# Nanobody design against a glutamate-bearing helix of HpxZ

A glutamate on a helix of the target lay at the centre of this site, with histidine, arginine and phenylalanine side chains of the starting nanobody (VHH) gathered around it. The target was the oxalurate catabolism protein HpxZ from Actinoplanes, possibly a single domain of it. Every structure and every effect on binding described here was computed, not measured.

Target sequence: MEIDRPDVIAEVGAAFEAYERALVANDVEAILGFFAPRALRYGIADQQAGIEEQAEWRLAQGGLPPGRRLKDTDIQAYGVSTAIVTTLFGYPGSDVLGRQSQTWVRLPEGWRIVHAHVSEPSA

Starting nanobody: DVQLVESGGGVVQPGGSLRLSCVASGYTVSTNTNGWYRQAPGKEREKVAHIFTDGSTNYADSAKGRFTISRDESKNTVYLQMNSLRPEDTAAYYCRAFLLKELKSYWGQGTLVTVSS

Here is the predicted structure of the unmutated complex.
Amino acid sequence: MEIDRPDVIAEVGAAFEAYERALVANDVEAILGFFAPRALRYGIADQQAGIEEQAEWRLAQGGLPPGRRLKDTDIQAYGVSTAIVTTLFGYPGSDVLGRQSQTWVRLPEGWRIVHAHVSEPSA
Amino acid sequence: DVQLVESGGGVVQPGGSLRLSCVASGYTVSTNTNGWYRQAPGKEREKVAHIFTDGSTNYADSAKGRFTISRDESKNTVYLQMNSLRPEDTAAYYCRAFLLKELKSYWGQGTLVTVSS
């Protein structure tokens, strides 16, 4: 099994970067396009099973607070079709760093998130 | 214009089977997410099953092993095969379509399923 192949890391990194731009812009259609249709997302205080539940949740939100910054973003690739992307994230005015973990899979239509988990340490 | 028309509901004894149909127009069932929901009297509407664009499915715990969602693109129809029906399955059943490009859900008018002795 190839681990952390440079070309796989580069592909997933580009996809993750595009996903993060859509997320910051609150471009809901673009965000959902990075998820596999049935992907499960556990948010900090919410969860969505499939992209239609995620759409409802995101349309009810005002998007992320301004000033989102990522820290310690890491990509692990196992073979040519599976990757884990993890990062810490933060906002101005708080020392609390959230945690984001995503499982990415190469599907026929491209790299897609099949599972996402977001958490924060207790306040 | 998007329309969803459910049929196949009725009265059945416990242990019986029903097949619900949802005929769609205004969109293609294979290129959008479709699902079945139900609402029993006095309860909130709950998800029963989804079929996604890639053909994968998801079921509520109460439906697993008994219900099967499927689609027939040639008839632009989504089905819910319900086997081993129980009195707690009594509800109005609704077809839902989620259209990603519109960021919008469409609902049918519902079909009633009654499971009683």

Nanobody numbering is sequential, without an antibody scheme. The central glutamate was target Glu52. The nanobody's CDR2 reached it and the loop residues target Pro37, Arg38 and Gly50, while CDR3 lay against the helices. Each step made one swap in the working design, meaning the best nanobody up to that point.

## 1. p.Phe98Leu

Phe98 in CDR3 rested against target Ile51, Glu52 and Ala55. Replacing it with leucine was predicted to be strongly deleterious. The variant had no reliable placement on the target, perhaps because leucine covered less of this helical surface than a flat ring.

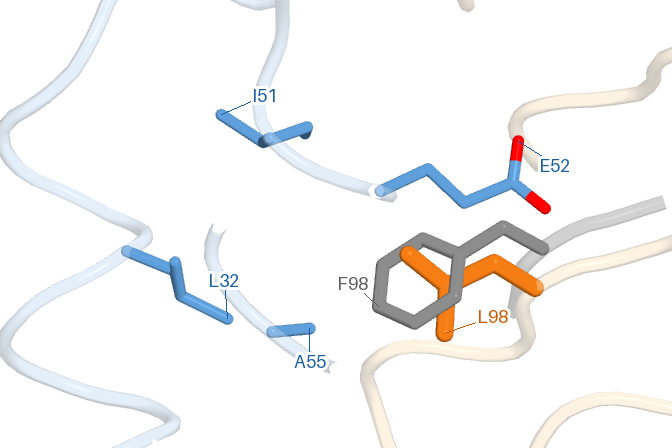
The p.Phe98Leu swap beside target Leu32, Ile51, Glu52 and Ala55, with the old side chain gray, the new one orange and target residues blue. Dashes in these pictures mark polar contacts in a single prediction; the text follows the consensus of the predictions, so the two can differ.

## 2. p.Ser105Lys

Ser105 in CDR3, which only grazed target Glu56, became lysine. The modelled interface deteriorated. Although lysine can pair with glutamate, no dependable pose emerged, and the contacts did not reveal why.

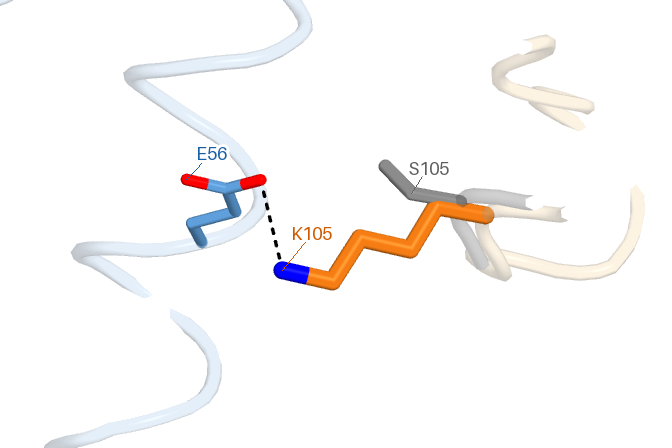
The p.Ser105Lys swap near target Glu56.

## 3. p.Lys101Tyr

Tyrosine replaced CDR3 Lys101, a residue in marginal contact with target Glu29. The predicted effect was severely deleterious. The complex could not be modelled with confidence; losing a positive charge near an acidic surface may have mattered.

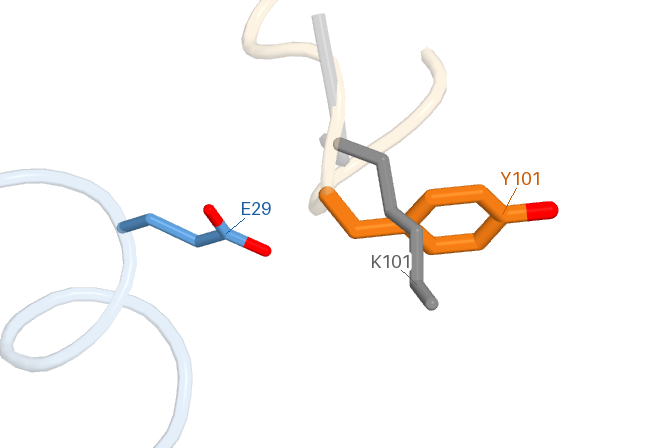
The p.Lys101Tyr swap near target Glu29.

## 4. p.Phe52Val

The ring of CDR2 Phe52 lay on target Pro37, Arg38 and Gly50. With valine there, the modelled interface deteriorated sharply. The binding mode became uncertain, probably because a short side chain could not span these loop residues. The starting sequence remained the working design.

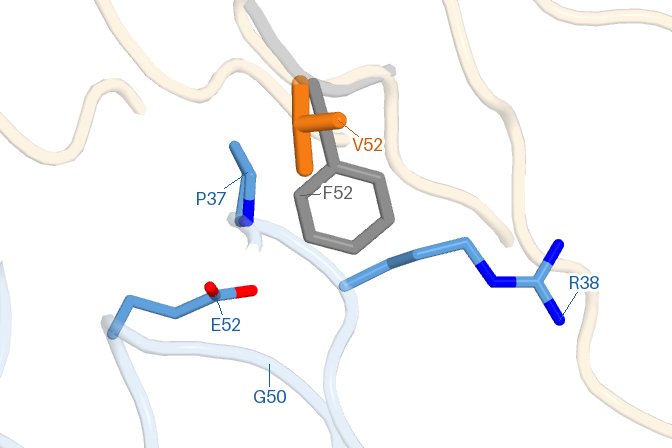
The p.Phe52Val variant laid onto the earlier design's pose, with target Pro37, Arg38, Gly50 and Glu52.

## 5. p.Thr57Ile

Thr57 in CDR2 hydrogen-bonded to target Arg38 through its backbone. A swap to isoleucine was predicted to be beneficial and entered the working design. Ile57 kept that bond and added no contact, so the contacts left the gain unexplained.

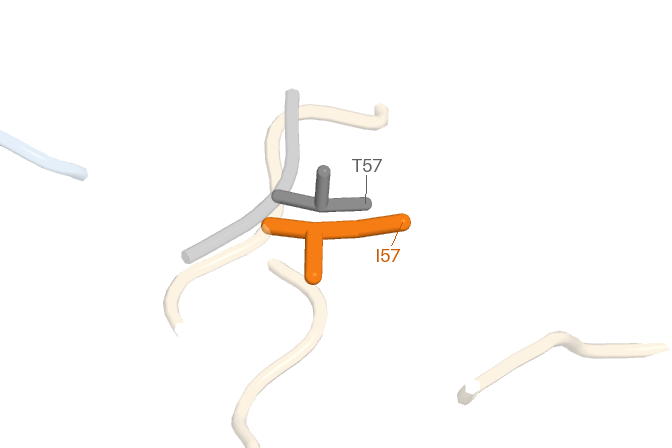
The p.Thr57Ile swap, with no target residue close enough to be drawn.

## 6. p.Leu100Tyr

Leu100 in CDR3, then leaning on target Leu32, was changed to tyrosine. This was predicted to be highly deleterious. No trustworthy pose was found, which suggested that a rigid ring with a polar tip fitted this hydrophobic spot poorly.

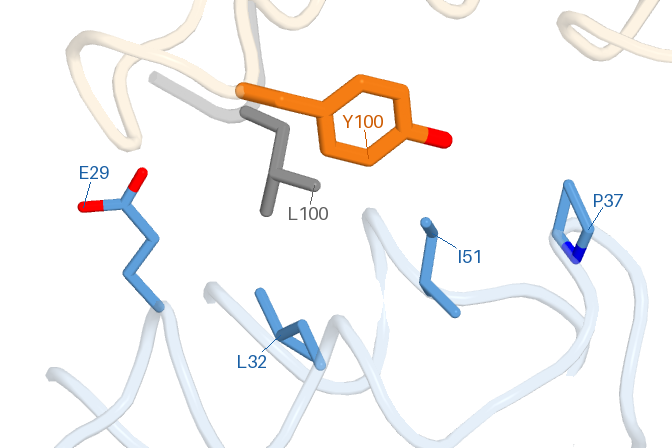
The p.Leu100Tyr swap among target Glu29, Leu32, Pro37 and Ile51.

## 7. p.Thr33Phe

In CDR1, Thr33 brushed target Glu52 and was exchanged for phenylalanine. A large deterioration of the modelled interface followed. The nanobody's position was no longer well defined; the ring may have crowded the already surrounded glutamate.

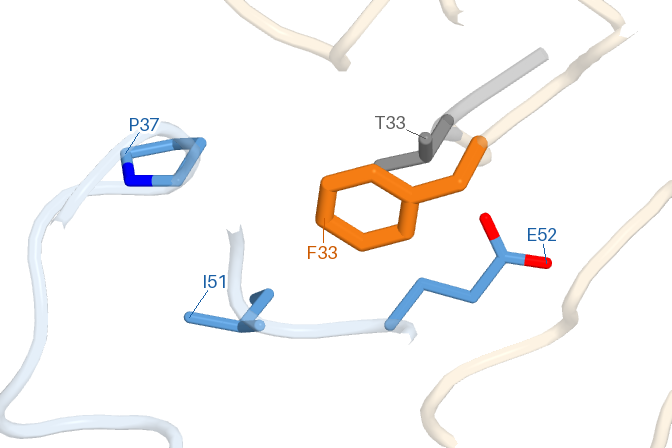
The p.Thr33Phe swap near target Pro37, Ile51 and Glu52.

## 8. p.Ser56Gln

Glutamine took the place of CDR2 Ser56, which at this stage touched target Arg38 only lightly. The swap was predicted to be strongly deleterious. It gave no credible complex, and so faint an original contact offered little explanation.

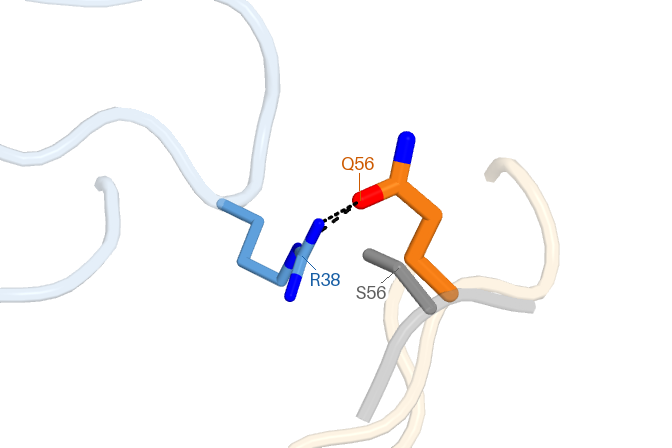
The p.Ser56Gln swap beside target Arg38.

## 9. p.Phe98Ile

Phe98, still seated on target Ile51, Glu52 and Ala55, was changed to isoleucine. The modelled interface deteriorated greatly. As with leucine, the pose was unreliable, suggesting that hydrophobicity alone could not substitute for the ring.

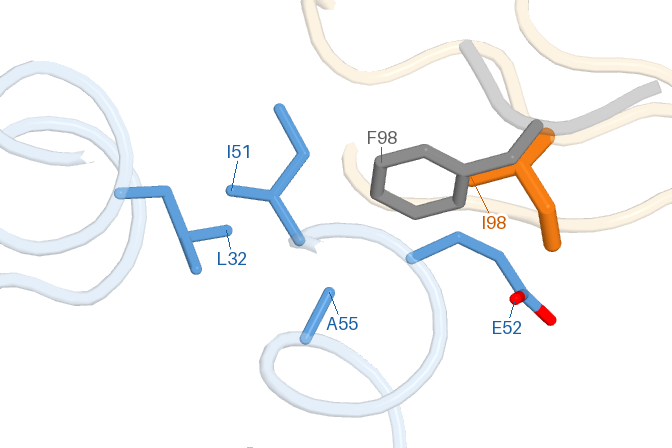
The p.Phe98Ile swap with target Leu32, Ile51, Glu52 and Ala55.

## 10. p.His50Asn

His50 in CDR2 both pressed against target Glu52 and hydrogen-bonded to it. Asparagine was predicted to be strongly beneficial here, and it joined Ile57 in the working design.

Asn50 retained the hydrogen bond without the packing. Framework Lys47, already paired with target Glu53, now also packed against it, formed a salt bridge with target Glu52 and hydrogen-bonded to the backbone of target Ala49. The smaller side chain probably gave this lysine room to engage.

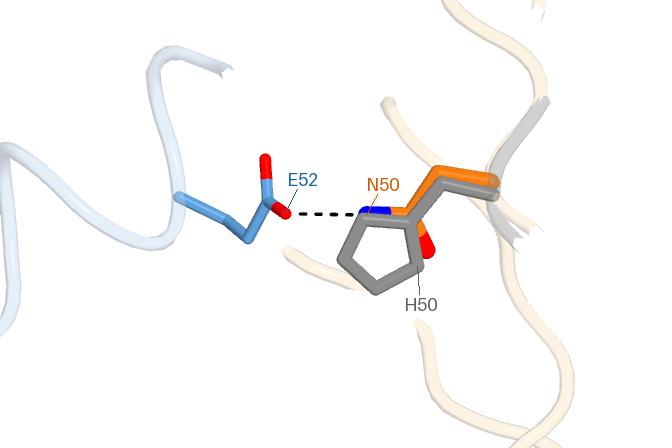
The p.His50Asn swap beside target Glu52.

## 11. p.Asn50Lys

Asn50, with its hydrogen bond to target Glu52, was next swapped for lysine. The modelled interface deteriorated, and asparagine stayed.

Lys50 packed on target Glu52, formed salt bridges with target Glu52 and Glu53, and bonded to the backbone of target Ala49. However, Lys47 lost the contacts it had just gained. The lysines appeared to compete for the same partners, consistent with position 50 needing a compact residue.

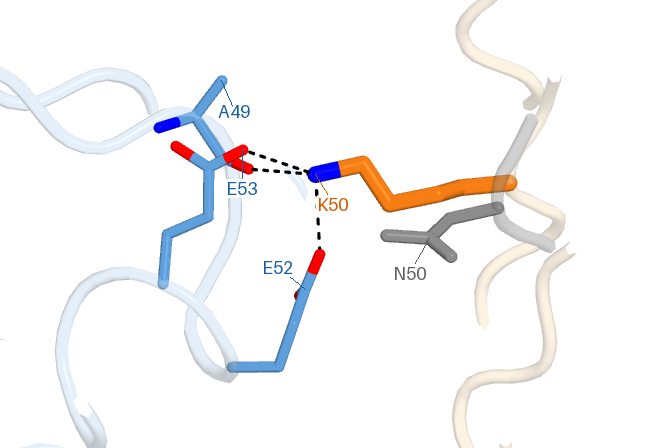
The p.Asn50Lys swap with target Ala49, Glu52 and Glu53.

## 12. p.Phe98Ala

Alanine removed the ring that Phe98 placed against target Ile51, Glu52 and Ala55. The prediction was severely deleterious. No convincing pose remained, presumably because a methyl group left the helix face uncovered.

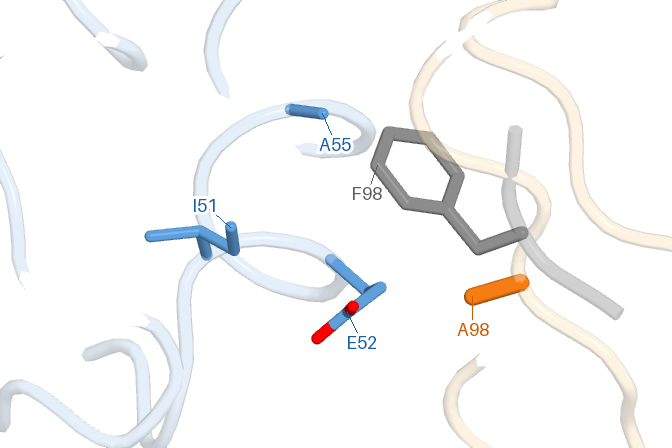
The p.Phe98Ala swap facing target Ile51, Glu52 and Ala55.

## 13. p.Phe52Tyr

By now the nanobody's Phe52 contacted target Glu52 as well as Pro37, Arg38 and Gly50. On changing it to tyrosine, the modelled interface improved, and the swap was carried forward.

Tyr52 preserved all that packing and added a hydrogen bond to target Glu52, while nanobody Asn58 gained one to the backbone of target Arg38. The likely advantage was a hydroxyl that reached the carboxylate without sacrificing the ring.

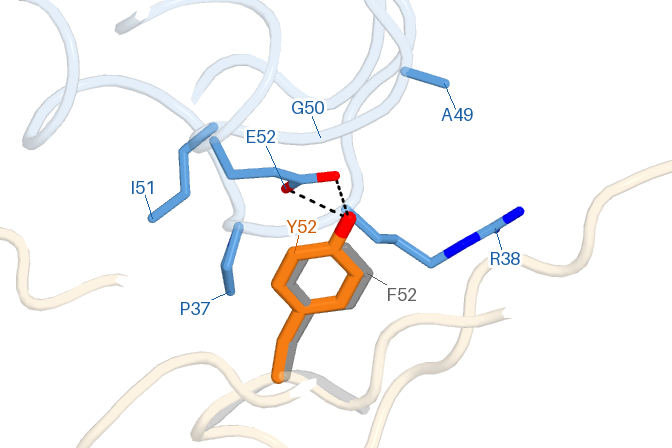
The p.Phe52Tyr swap with target Pro37, Arg38, Gly50 and Glu52.

## 14. p.Tyr52Asn

Asparagine replaced Tyr52, which covered target Pro37, Arg38, Gly50 and Glu52 and hydrogen-bonded to the last. This swap was predicted to be highly deleterious.

Asn52 reached only target Pro37. Asn50 lost its hydrogen bond to target Glu52, and Ile57 and Asn58 each lost one to target Arg38, although Asn58 now packed against that arginine. The ring seemed to have supported the neighbouring CDR2 contacts too.

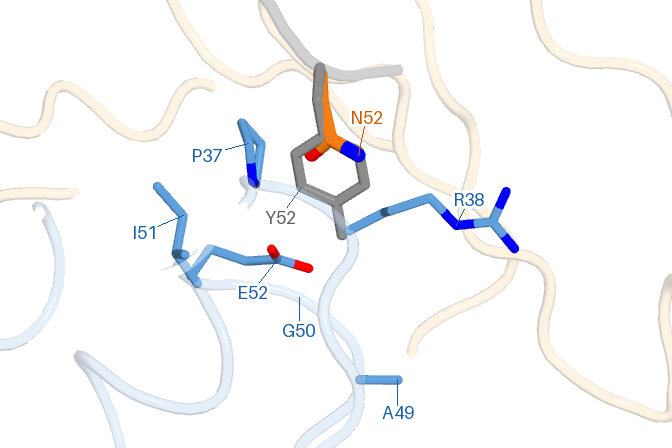
The p.Tyr52Asn swap with target Pro37, Arg38, Gly50 and Glu52.

## 15. p.Tyr52Asp

The same Tyr52, spanning the target's loop residues and bonded to target Glu52, became aspartate. The modelled interface deteriorated drastically. No pose could be trusted. Like valine and asparagine, aspartate lacked a ring, and its charge may also have repelled the glutamate.

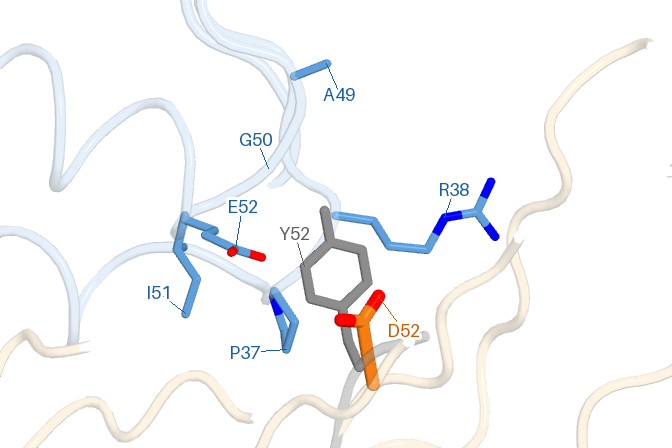
The p.Tyr52Asp swap with target Pro37, Arg38, Gly50 and Glu52.

## 16. p.Asn58Leu

Asn58 in CDR2 hydrogen-bonded to both the backbone and the side chain of target Arg38. Leucine in its place was predicted to be neutral and was not adopted. Leu58 instead packed against target Arg38 and Ala49, apparently trading polar contacts for nonpolar ones of similar value.

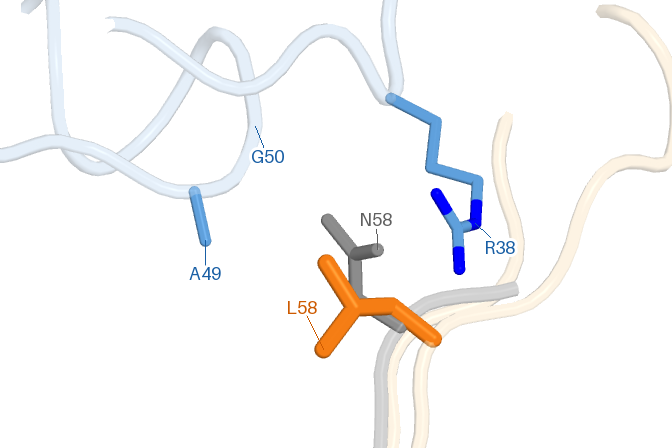
The p.Asn58Leu swap near target Arg38, Ala49 and Gly50.

## 17. p.Leu100Met

Leu100, now in contact with target Glu29 and Leu32, was swapped for methionine. The modelled interface was essentially as good as before, and the working design kept leucine. Met100 touched only target Leu32; unlike tyrosine, its flexible nonpolar chain could probably adapt to the space.

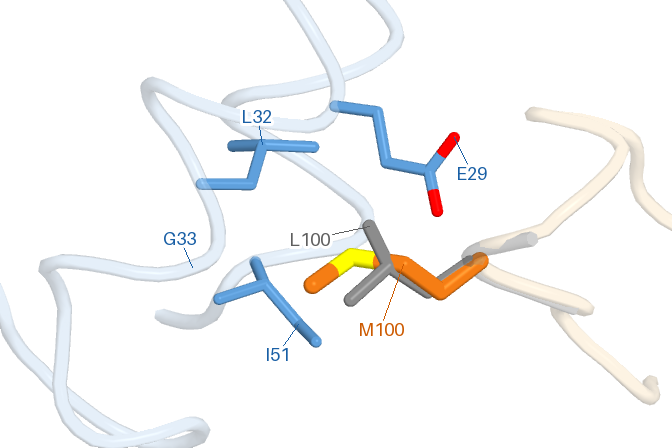
The p.Leu100Met swap near target Glu29, Leu32, Gly33 and Ile51.

## 18. p.Asp54Glu

Asp54 in CDR2 sat against target Pro37 and was lengthened to glutamate. The predicted effect was deleterious. Glu54 made the same contact, so the cause was unclear, though a longer chain may have cost more to immobilise.

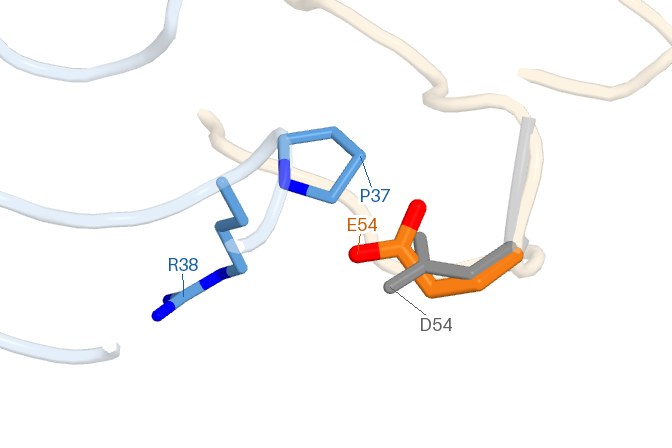
The p.Asp54Glu swap beside target Pro37 and Arg38.

## 19. p.Phe98Leu

Leucine again replaced Phe98 on target Ile51, Glu52 and Ala55, this time with Asn50, Tyr52 and Ile57 present. The modelled interface deteriorated, though less steeply than in step 1, and phenylalanine was retained.

Leu98 touched only target Glu52. Nanobody Tyr52 and Leu100 moved into contact with target Ile51, and Asn50 with target Glu52, but Arg96 lost its salt bridge to target Glu56 and Leu100 lost contact with target Glu29. The improved CDR2 may have held the complex together while CDR3 fitted less well.

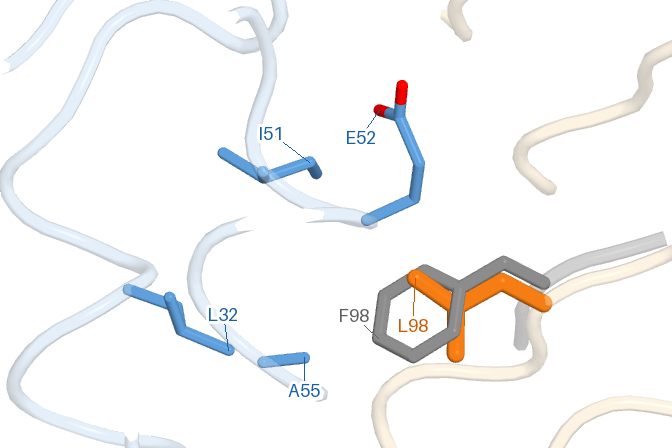
The p.Phe98Leu swap with target Leu32, Ile51, Glu52 and Ala55.

## The resulting design

The best design overall was that of step 13, carrying p.His50Asn, p.Phe52Tyr and p.Thr57Ile, all in CDR2. Its interface was modelled with confidence and was predicted to be far better than the starting one.

Final nanobody: DVQLVESGGGVVQPGGSLRLSCVASGYTVSTNTNGWYRQAPGKEREKVANIYTDGSINYADSAKGRFTISRDESKNTVYLQMNSLRPEDTAAYYCRAFLLKELKSYWGQGTLVTVSS

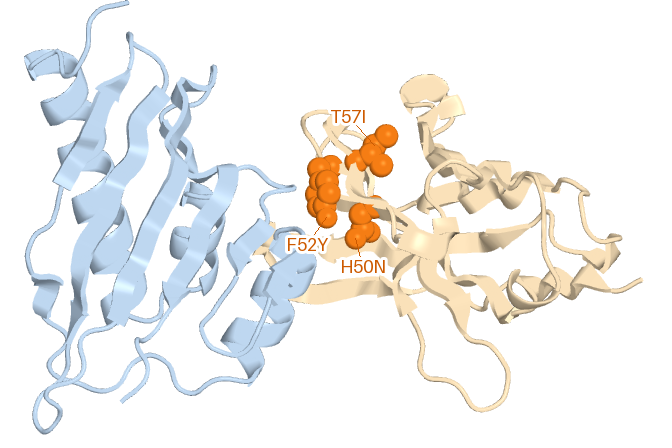
The whole final complex, with the target pale blue, the nanobody pale orange and side chains that differ from the start as orange spheres.

## What this target wants from a binder

The predictions favored surrounding target Glu52 with complementary groups: a compact hydrogen-bond donor at nanobody position 50, the hydroxyl of Tyr52 and the charge of Lys47. Lys47 and Arg96 also paired with target Glu53 and Glu56, respectively, although neither was varied.

Aromatic rings were favored at nanobody positions 52, over target Pro37, Arg38 and Gly50, and 98, over target Ile51, Glu52 and Ala55. Position 100 suited leucine or methionine against target Leu32, beside the untested Leu103 on target Val28, Glu29 and Leu59. Near target Arg38, isoleucine was preferred to threonine at nanobody position 57, and position 58 accepted asparagine or leucine.

The predictions argued against removing either ring, placing a competing lysine at position 50 or putting tyrosine at position 100. They also disfavored the larger side chains tried at nanobody positions 33, 54, 56 and 105, and tyrosine in place of Lys101, so a light contact with the target was no sign that a position was free to change.